Scientist: A serine at the start of a helix marks this site, the residue that typically holds phosphopantetheine in carrier proteins. The target is a phosphopantetheine binding protein from an unclassified Streptomyces, possibly just one domain: MSDTPLGQVLTAASEILMREVGPEDDFFSAGGDSVAAVELVTELEKMFHTEIDLELVLTQPDFAALATVLADVSASRDR

The starting antibody Fv is: VH: EVQLVESGGGLVQPGGSLRLSCAASGFTSSSNAMTWVRQAPGKGLEWVSVIYGSGSTYYADSVKGRFTISRHNSKNTLFLQMNSLRAEDTAVYYCARFISGRLKYVWGQGTTVTVSS VL: DIQMTQSPSSLSASVGDRVTITCRASQSVNEVLNWYQQKPGKAPKLLIFAAILLQTGAPSRFSGSGSGTDFTLTISSLQPEDFATYYCQQFNYNYPWTFGQGTKLEIK

A model of the two together, with the target as the first chain:
């Protein structure tokens, strides 16, 4: 459940926002702001073991899209 | 420290093509977003295109279908292929990239594209 | 497209003045708005990321505020080196990203 990129994103986001969030929730509509985004990026960097741009997080329409992009970032950083 | 250098600008006739390059020096980690922004003479800034590390690309409506953003596998070089150029594409073209962990966008010095008969 | 409108288009102020520049979006961009400074003949520099986050290395006299459609860049005590044109830019996931038309700040 929580081992997938999506599960990891939802776990981190739910913890930071202090509420359960789902794949189709928008970070800002779920109560996020720029400060919370910094906190979320910090947590996601730990979970994905890679540097994550704050801009990347802020430009996704929902958590499912964010998870997809983070999975692609991990796969494409090599080389 | 990271520096970006654009190249490939020049004078071209309407309908022509140019390929812009943006090379990074002083390499840092793999920033995921790389962007082209342009500025016509005496005008403000206009976003042109972005490419993410995933390969996802997005374009301004004014260039969609004519311009193609891409990056080399090394991720140190950004390209903008510009086809079917028009007079209104005349501008200084800047590349920019976000520096992870620093909350900083680094901009190049720009390369000038002039589209004129 | 989301249109960004800056006010004023230009202004003159004295060293030490508090200066405010506003940016209005045609629809909500949440906090997804940057502020840039551009000096003549130079590339733009990021000052404020995501409405309120001061760029590393930017002077602390710069601050940003706002959310939704109305945003403000403030210079608490204007310095001679702040002569420049300032741009806001939204980077909402609803492409394209757009800039305001710019505000030219002249120092008396």
């Amino acid at each position: 459940m929580s081992d997938t990129p999506l599960g990891q994103v939802l776990t981190a986001a739910s913890e930071i926002l202090m509420r359960e969030v789902g794949p189709e929730d928008d970070f800002f509509s779920a109560g996020g702001d720029s400060v919370a985004a910094v906190e979320l990026v910090t947590e996601l960097e730990k979970m994905f073991h890679t540097e994550i741009d704050l801009e990347l997080v802020l430009t996704q329409p929902d958590f499912a899209a964010l998870a997809t992009v983070l999975a692609d970032v991990s796969a494409s950083r090599d080389r | 420290e990271v520096q970006l250098v654009e190249s490939g600008g020049g004078l071209v006739q309407p309908g022509g093509s140019l390929r812009l390059s943006c090379a990074a020096s002083g390499f840092t980690s793999s920033s995921n977003a790389m962007t082209w922004v342009r500025q016509a003479p005496g005008k403000g800034l206009e976003w042109v295109s972005v490419i993410y590390g995933s390969g996802s690309t997005y374009y301004a409506d004014s260039v969609k279908g004519r311009f193609t953003i891409s990056r080399h596998n090394s991720k140190n070089t950004l390209f903008l292929q510009m086809n079917s150029l028009r007079a209104e594409d005349t501008a200084v073209y800047y590349c920019a990239r976000f520096i992870s962990g620093r909350l900083k966008y680094v901009w190049g010095q720009g390369t000038t594209v002039t589209v004129s008969s | 497209d989301i249109q960004m409108t800056q006010s004023p288009s230009s202004l003159s102020a004295s060293v030490g003045d508090r200066v405010t520049i506003t940016c209005r979006a045609s629809q909500s961009v949440n906090e997804v708005l940057n502020w840039y400074q551009q000096k003549p003949g130079k590339a733009p520099k990021l000052l404020i990321f995501a409405a309120i986050l001061l760029q590393t290395g930017a002077p602390s006299r710069f601050s940003g505020s706002g959310s939704g459609t109305d945003f403000t860049l403030t210079i608490s005590s204007l310095q001679p080196e702040d002569f420049a044109t300032y741009y806001c830019q939204q980077f909402n996931y609803n492409y394209p990203w757009t800039f305001g038309q710019g505000t030219k700040l002249e120092i008396k």

Colleague: That serine is Ser34. Target residues have no prefix, H: and L: mark the antibody's heavy and light chains, and numbering is sequential along each chain. Every structure and binding effect here comes from prediction rather than experiment.

Scientist: Each mutant builds on the best design so far, the template. What does H:Ser100→Gly + L:Tyr95→Trp do?

Colleague: H:Ser100, in CDR-H3, touches Glu51 and hydrogen-bonds to Asp53, while L:Tyr95 grazes Thr59. The pair is predicted to be neutral, so the template stays. Glycine only brushes the target, and tryptophan makes no lasting contact. H:Asn32 now rests against Asp53, perhaps compensating.

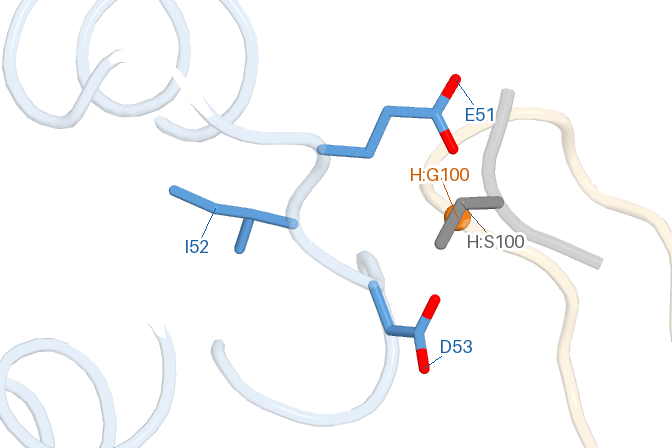
H:Ser100→Gly beside Glu51, Ile52 and Asp53, with the old side chain gray, the new one orange and target residues blue. Dashes in these pictures mark polar contacts in a single prediction; the description keeps to bonds found in a majority of the models.

Scientist: And H:Ser56→Arg + H:Ser100→Val + L:Val29→Ile + L:Asn30→Phe?

Colleague: Besides H:Ser100, only L:Asn30 steadily touches the target, at Phe28. This mutant scores below the template. The model cannot place it reliably, leaving the responsible mutation unknown.

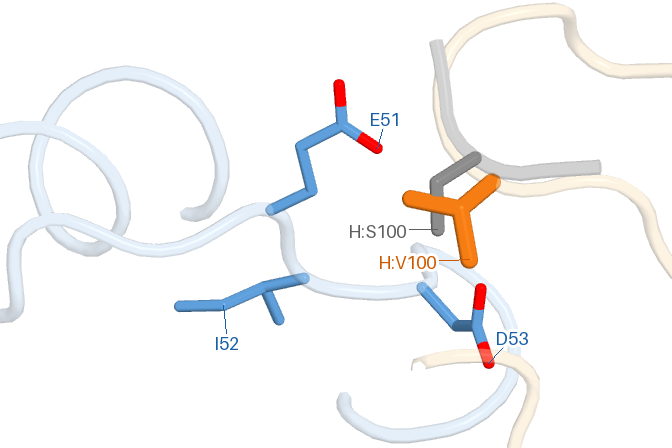
H:Ser100→Val near Glu51, Ile52 and Asp53.

Scientist: What about L:Glu31→Pro alone?

Colleague: This CDR-L1 glutamate lies against Asp33 and hydrogen-bonds to Ser34's backbone and side chain. The predicted effect is strongly negative. No dependable binding geometry emerges, possibly because proline's ring constrains the loop and cannot reach as far.

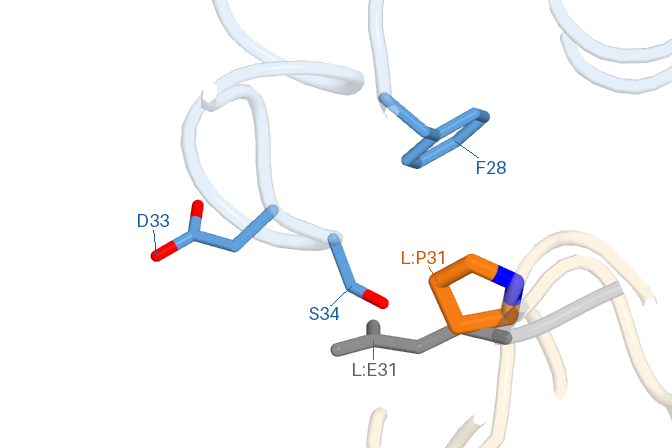
L:Glu31→Pro with Phe28, Asp33 and Ser34.

Scientist: How does H:Tyr52→Phe + L:Glu31→Met fare?

Colleague: It replaces that same glutamate, along with a CDR-H2 tyrosine that touches Leu56 and hydrogen-bonds to Thr59. It scores above the template and takes its place. Phenylalanine sits against Glu55 and Leu56, while methionine spans Phe28, Asp33 and Ser34. The old hydrogen bonds evidently can be spared. Methionine may help by covering Phe28 and removing a negative charge beside Asp33, though neither mutation is isolated.

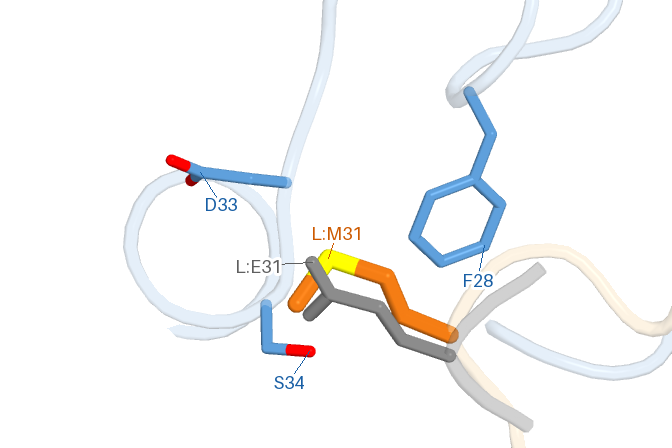
L:Glu31→Met with Phe28, Asp33 and Ser34.

Scientist: Take H:Ala33→Ser + H:Tyr105→Arg + L:Phe91→Trp + L:Tyr93→Trp.

Colleague: H:Ala33 binds Asp53 through its backbone, and H:Tyr105 touches and hydrogen-bonds to Glu55. In CDR-L3, L:Phe91 meets Leu58 and Thr59, and L:Tyr93 meets Thr59 and Pro61. The combination is predicted to be beneficial and becomes the template. Serine adds hydrogen bonds to Asp53 and Glu55, and arginine forms a salt bridge with Glu55. Both tryptophans keep their predecessors' partners, with L:Trp91 also reaching Glu55. Donors for the acids and broader rings for the neighboring surface could both contribute.

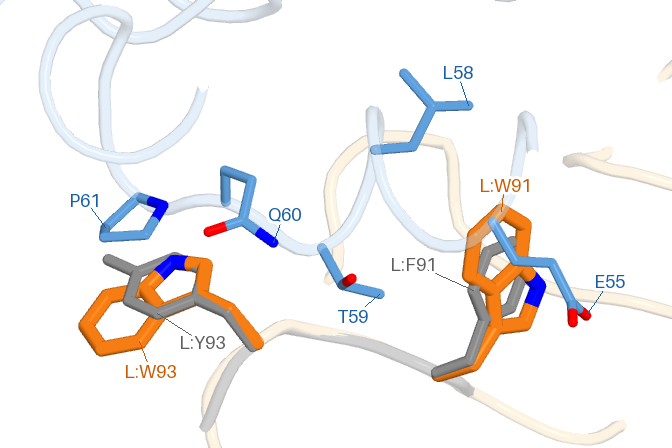
L:Phe91→Trp + L:Tyr93→Trp with Glu55, Leu58, Thr59, Gln60 and Pro61.

Scientist: What happens with L:Asn34→His?

Colleague: The asparagine, in CDR-L1, only skims Glu55. The mutant is much less likely to bind, by the model. Histidine finds no stable partner, and H:Ser100 loses its hydrogen bonds to Asp53 and the Leu54 backbone. This position typically lies near the junction of the antibody chains, so a ring may disturb CDR-H3 indirectly.

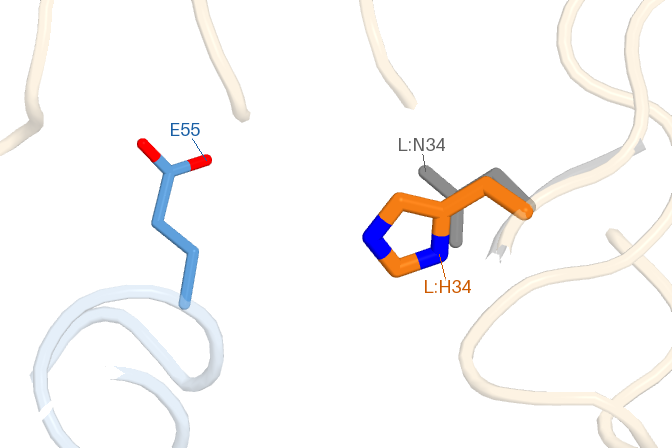
L:Asn34→His near Glu55.

Scientist: Consider H:Ser31→His + L:Val32→Leu + L:Leu53→Tyr + L:Trp97→His.

Colleague: H:Ser31, in CDR-H1, touches Glu51 and hydrogen-bonds to its backbone. L:Val32 contacts Phe28 and Leu58, L:Leu53 contacts Ser34, and L:Trp97 grazes Thr59. The set is predicted to be highly deleterious. Its placement is uncertain. Enlarging three contact residues together may overcrowd the interface, but that is conjecture.

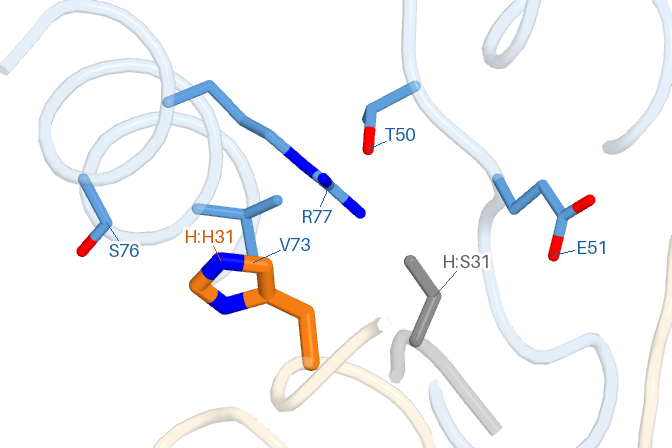
H:Ser31→His with Thr50, Glu51, Val73, Ser76 and Arg77.

Scientist: And H:Ser31→Thr + L:Asn34→Phe?

Colleague: Those are again the serine at Glu51 and the asparagine near Glu55. The mutant scores far below the template, and the model settles on no trustworthy complex. Trouble with a ring at L:34 would fit the histidine result, although threonine may share the blame.

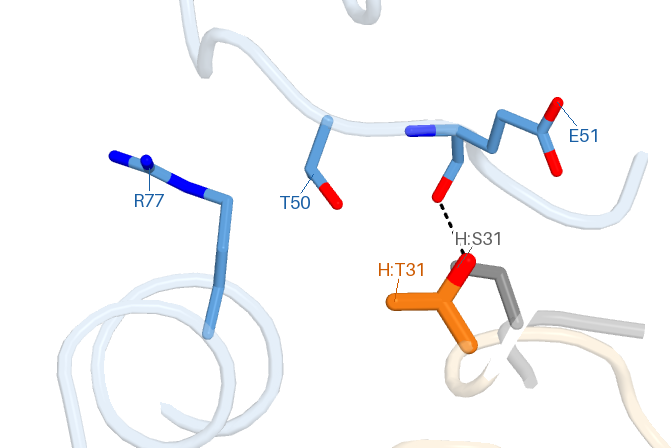
H:Ser31→Thr with Thr50, Glu51 and Arg77.

Scientist: What of H:Ser29→Leu + H:Arg105→Thr + L:Asn30→Tyr + L:Tyr95→Phe?

Colleague: H:Ser29 hydrogen-bonds to Glu51, H:Arg105 pairs with Glu55, L:Asn30 touches Phe28, and L:Tyr95 brushes Thr59. Here the predicted effect is large and negative. The new tyrosine still meets Phe28, but the other replacements hold no steady contact, and H:Ser100's hydrogen bonds vanish. Losing these polar links plausibly outweighs a new salt bridge from H:Arg102 to Glu45.

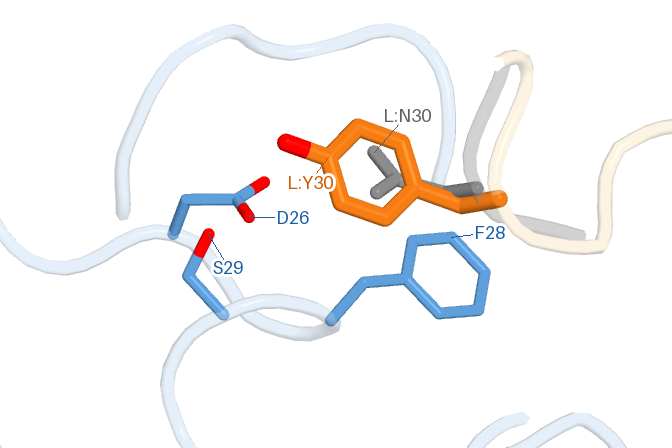
L:Asn30→Tyr with Asp26, Phe28 and Ser29.

Scientist: How about H:Ser31→Phe + H:Ser33→Thr + H:Phe98→Val + H:Ser100→Ile?

Colleague: H:Ser31 binds Glu51, H:Ser33 binds Asp53 and Glu55, H:Phe98 leans on Glu55, and H:Ser100 binds Asp53 and Leu54. By the model, binding becomes far less likely. Phenylalanine spreads across Thr50, Glu51, Val73 and Arg77, valine still touches Glu55, and isoleucine meets Leu54. Threonine keeps its hydrogen bonds to Asp53 but not to Glu55. Nonpolar contact seems a poor exchange for hydrogen bonding along this acidic stretch.

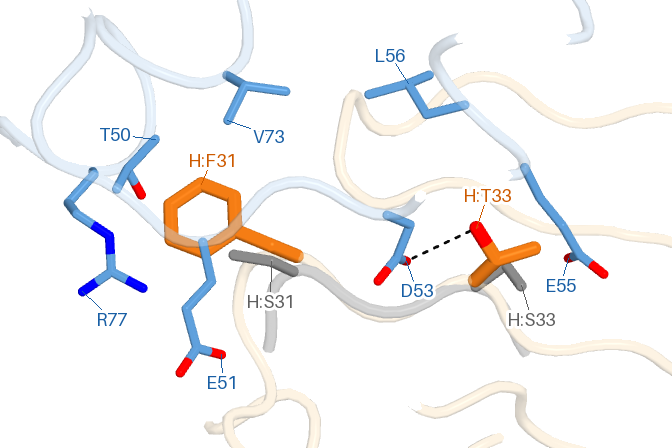
H:Ser31→Phe + H:Ser33→Thr with Thr50, Glu51, Asp53, Glu55, Leu56, Val73 and Arg77.

Scientist: What is predicted for L:Phe49→Asp + L:Ala50→Ile?

Colleague: L:Phe49, a framework residue, rests on Leu54 and Glu55, and the backbone of L:Ala50, in CDR-L2, hydrogen-bonds to Ser34. The pair is predicted to be severely deleterious. There is no reliable structure to inspect, but aspartate could repel Glu55 and isoleucine could crowd Ser34.

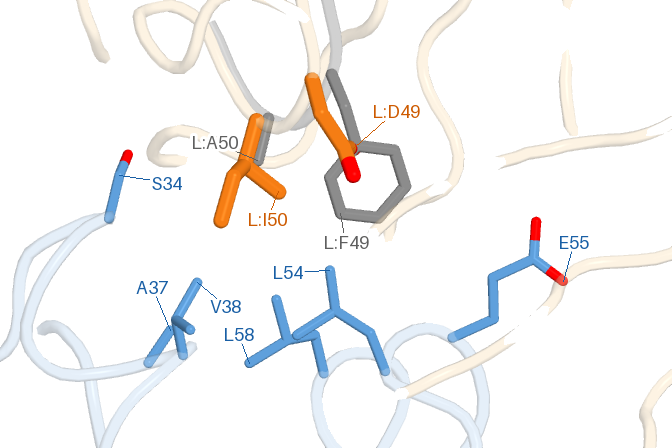
L:Phe49→Asp + L:Ala50→Ile with Ser34, Ala37, Val38, Leu54, Glu55 and Leu58.

Scientist: And H:Ser29→Ile by itself?

Colleague: That serine hydrogen-bonds to Glu51. The mutant scores well below the template, by a wide margin, and its orientation is unresolved. Isoleucine, like leucine earlier, cannot supply that bond, but nonpolar bulk beside the acid may matter more. The contacts cannot settle this.

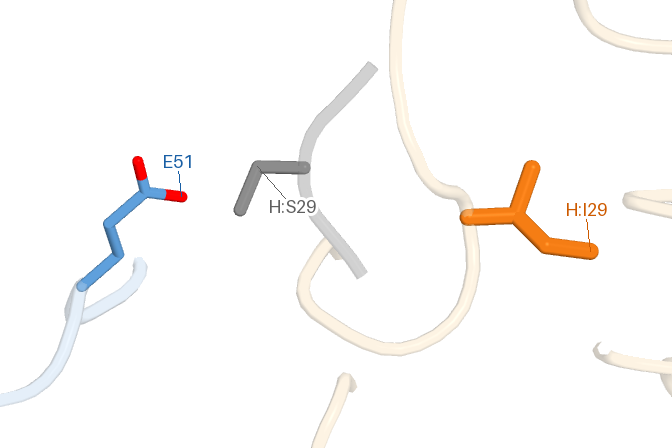
H:Ser29→Ile near Glu51, with the mutant overlaid on the template's pose.

Scientist: What does H:Phe52→Val + L:Ala50→Met give?

Colleague: H:Phe52 covers Glu55 and Leu56, and L:Ala50 has its backbone bond to Ser34. A strongly negative effect is predicted. Methionine keeps that bond and reaches Phe28 and Leu58, but valine loses steady contact and the antibody shifts. L:Met31 leaves Phe28, and H:Ser33 loses a hydrogen bond to Asp53. Valine may be too short, methionine too bulky, or both.

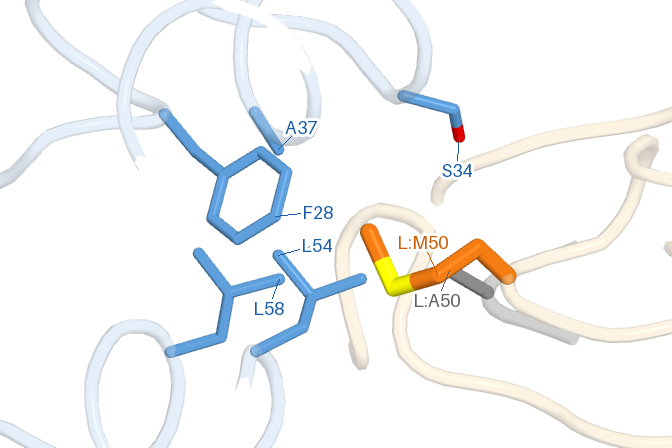
L:Ala50→Met with Phe28, Ser34, Ala37, Leu54 and Leu58.

Scientist: How does H:Ser31→Lys + H:Ser54→Met compare?

Colleague: H:Ser31 holds Glu51, while H:Ser54, in CDR-H2, lightly touches Leu56, Val69 and Val73. The mutant is far less likely to bind, by the model. Methionine settles onto that hydrophobic patch, but lysine merely grazes Asp53 and Arg77. Hydrogen bonds from H:Ser29, H:Ser33 and H:Ser100 to the acids disappear, suggesting that the added bulk unsettles the polar network.

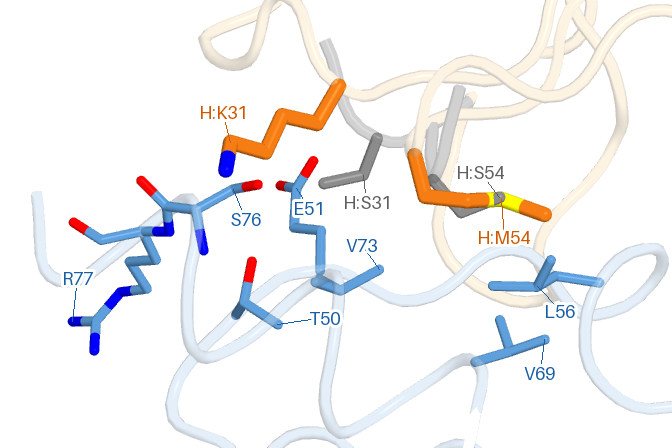
H:Ser31→Lys + H:Ser54→Met with Thr50, Glu51, Leu56, Val69, Val73, Ser76 and Arg77.

Scientist: What about H:Gly101→Arg?

Colleague: This CDR-H3 glycine has no steady target contact. The predicted effect is positive, and the mutant becomes the template. Arginine lies along Val41 and forms a salt bridge with Glu45, so its long stem and charged tip both appear useful. H:Arg97 also pairs with Glu51, and H:Asn32 gains a hydrogen bond to Asp53. H:Ser29 and H:Ser100 lose their bonds to those acids, so those particular links seem replaceable.

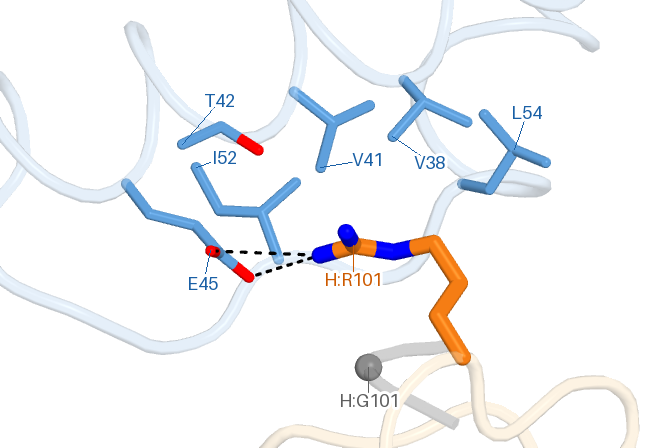
H:Gly101→Arg with Val38, Val41, Thr42, Glu45, Ile52 and Leu54.

Scientist: Which design is best overall?

Colleague: That one, which scores far above the start and has a confidently predicted interface. It carries H:Ala33→Ser + H:Tyr52→Phe + H:Gly101→Arg + H:Tyr105→Arg + L:Glu31→Met + L:Phe91→Trp + L:Tyr93→Trp, and reads: VH: EVQLVESGGGLVQPGGSLRLSCAASGFTSSSNSMTWVRQAPGKGLEWVSVIFGSGSTYYADSVKGRFTISRHNSKNTLFLQMNSLRAEDTAVYYCARFISRRLKRVWGQGTTVTVSS VL: DIQMTQSPSSLSASVGDRVTITCRASQSVNMVLNWYQQKPGKAPKLLIFAAILLQTGAPSRFSGSGSGTDFTLTISSLQPEDFATYYCQQWNWNYPWTFGQGTKLEIK

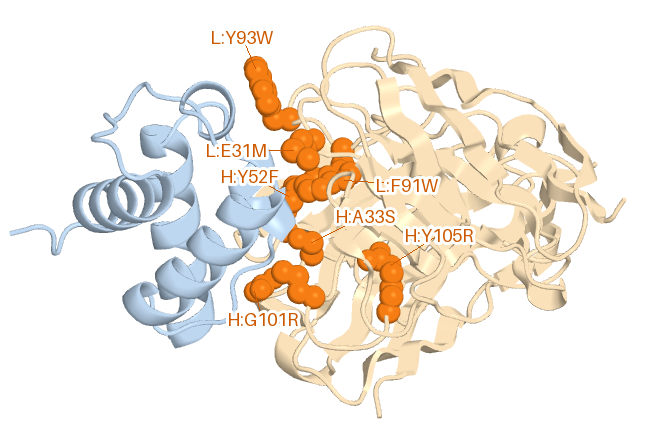
The final complex, with the target pale blue, the antibody pale orange and side chains differing from the start as orange spheres.

Scientist: So what does this target want from a binder?

Colleague: The predictions favor positive charges and hydrogen-bond donors facing its acids. H:Arg101 and H:Arg102 meet Glu45, H:Arg97 and H:Asn32 meet Glu51 and Asp53, and H:Ser33 bridges Asp53 and Glu55. Of the beneficial mutations, only H:Gly101→Arg is isolated.

Around the acids, they favor aromatic or nonpolar cover: H:Phe52 on Leu56, L:Phe49 on Leu54, L:Trp91 and L:Trp93 across Leu58, Thr59 and Pro61, and L:Met31 and L:Val32 on Phe28, with a small L:Ala50 beside Ser34.

Single mutations argue against proline at L:31, histidine at L:34 and isoleucine at H:29. Less certainly, since the evidence comes from combinations, the predictions disfavor enlarging H:Ser31 or L:Ala50, shrinking H:Phe52, putting an acid at L:49, and trading polar links to the acids for nonpolar bulk.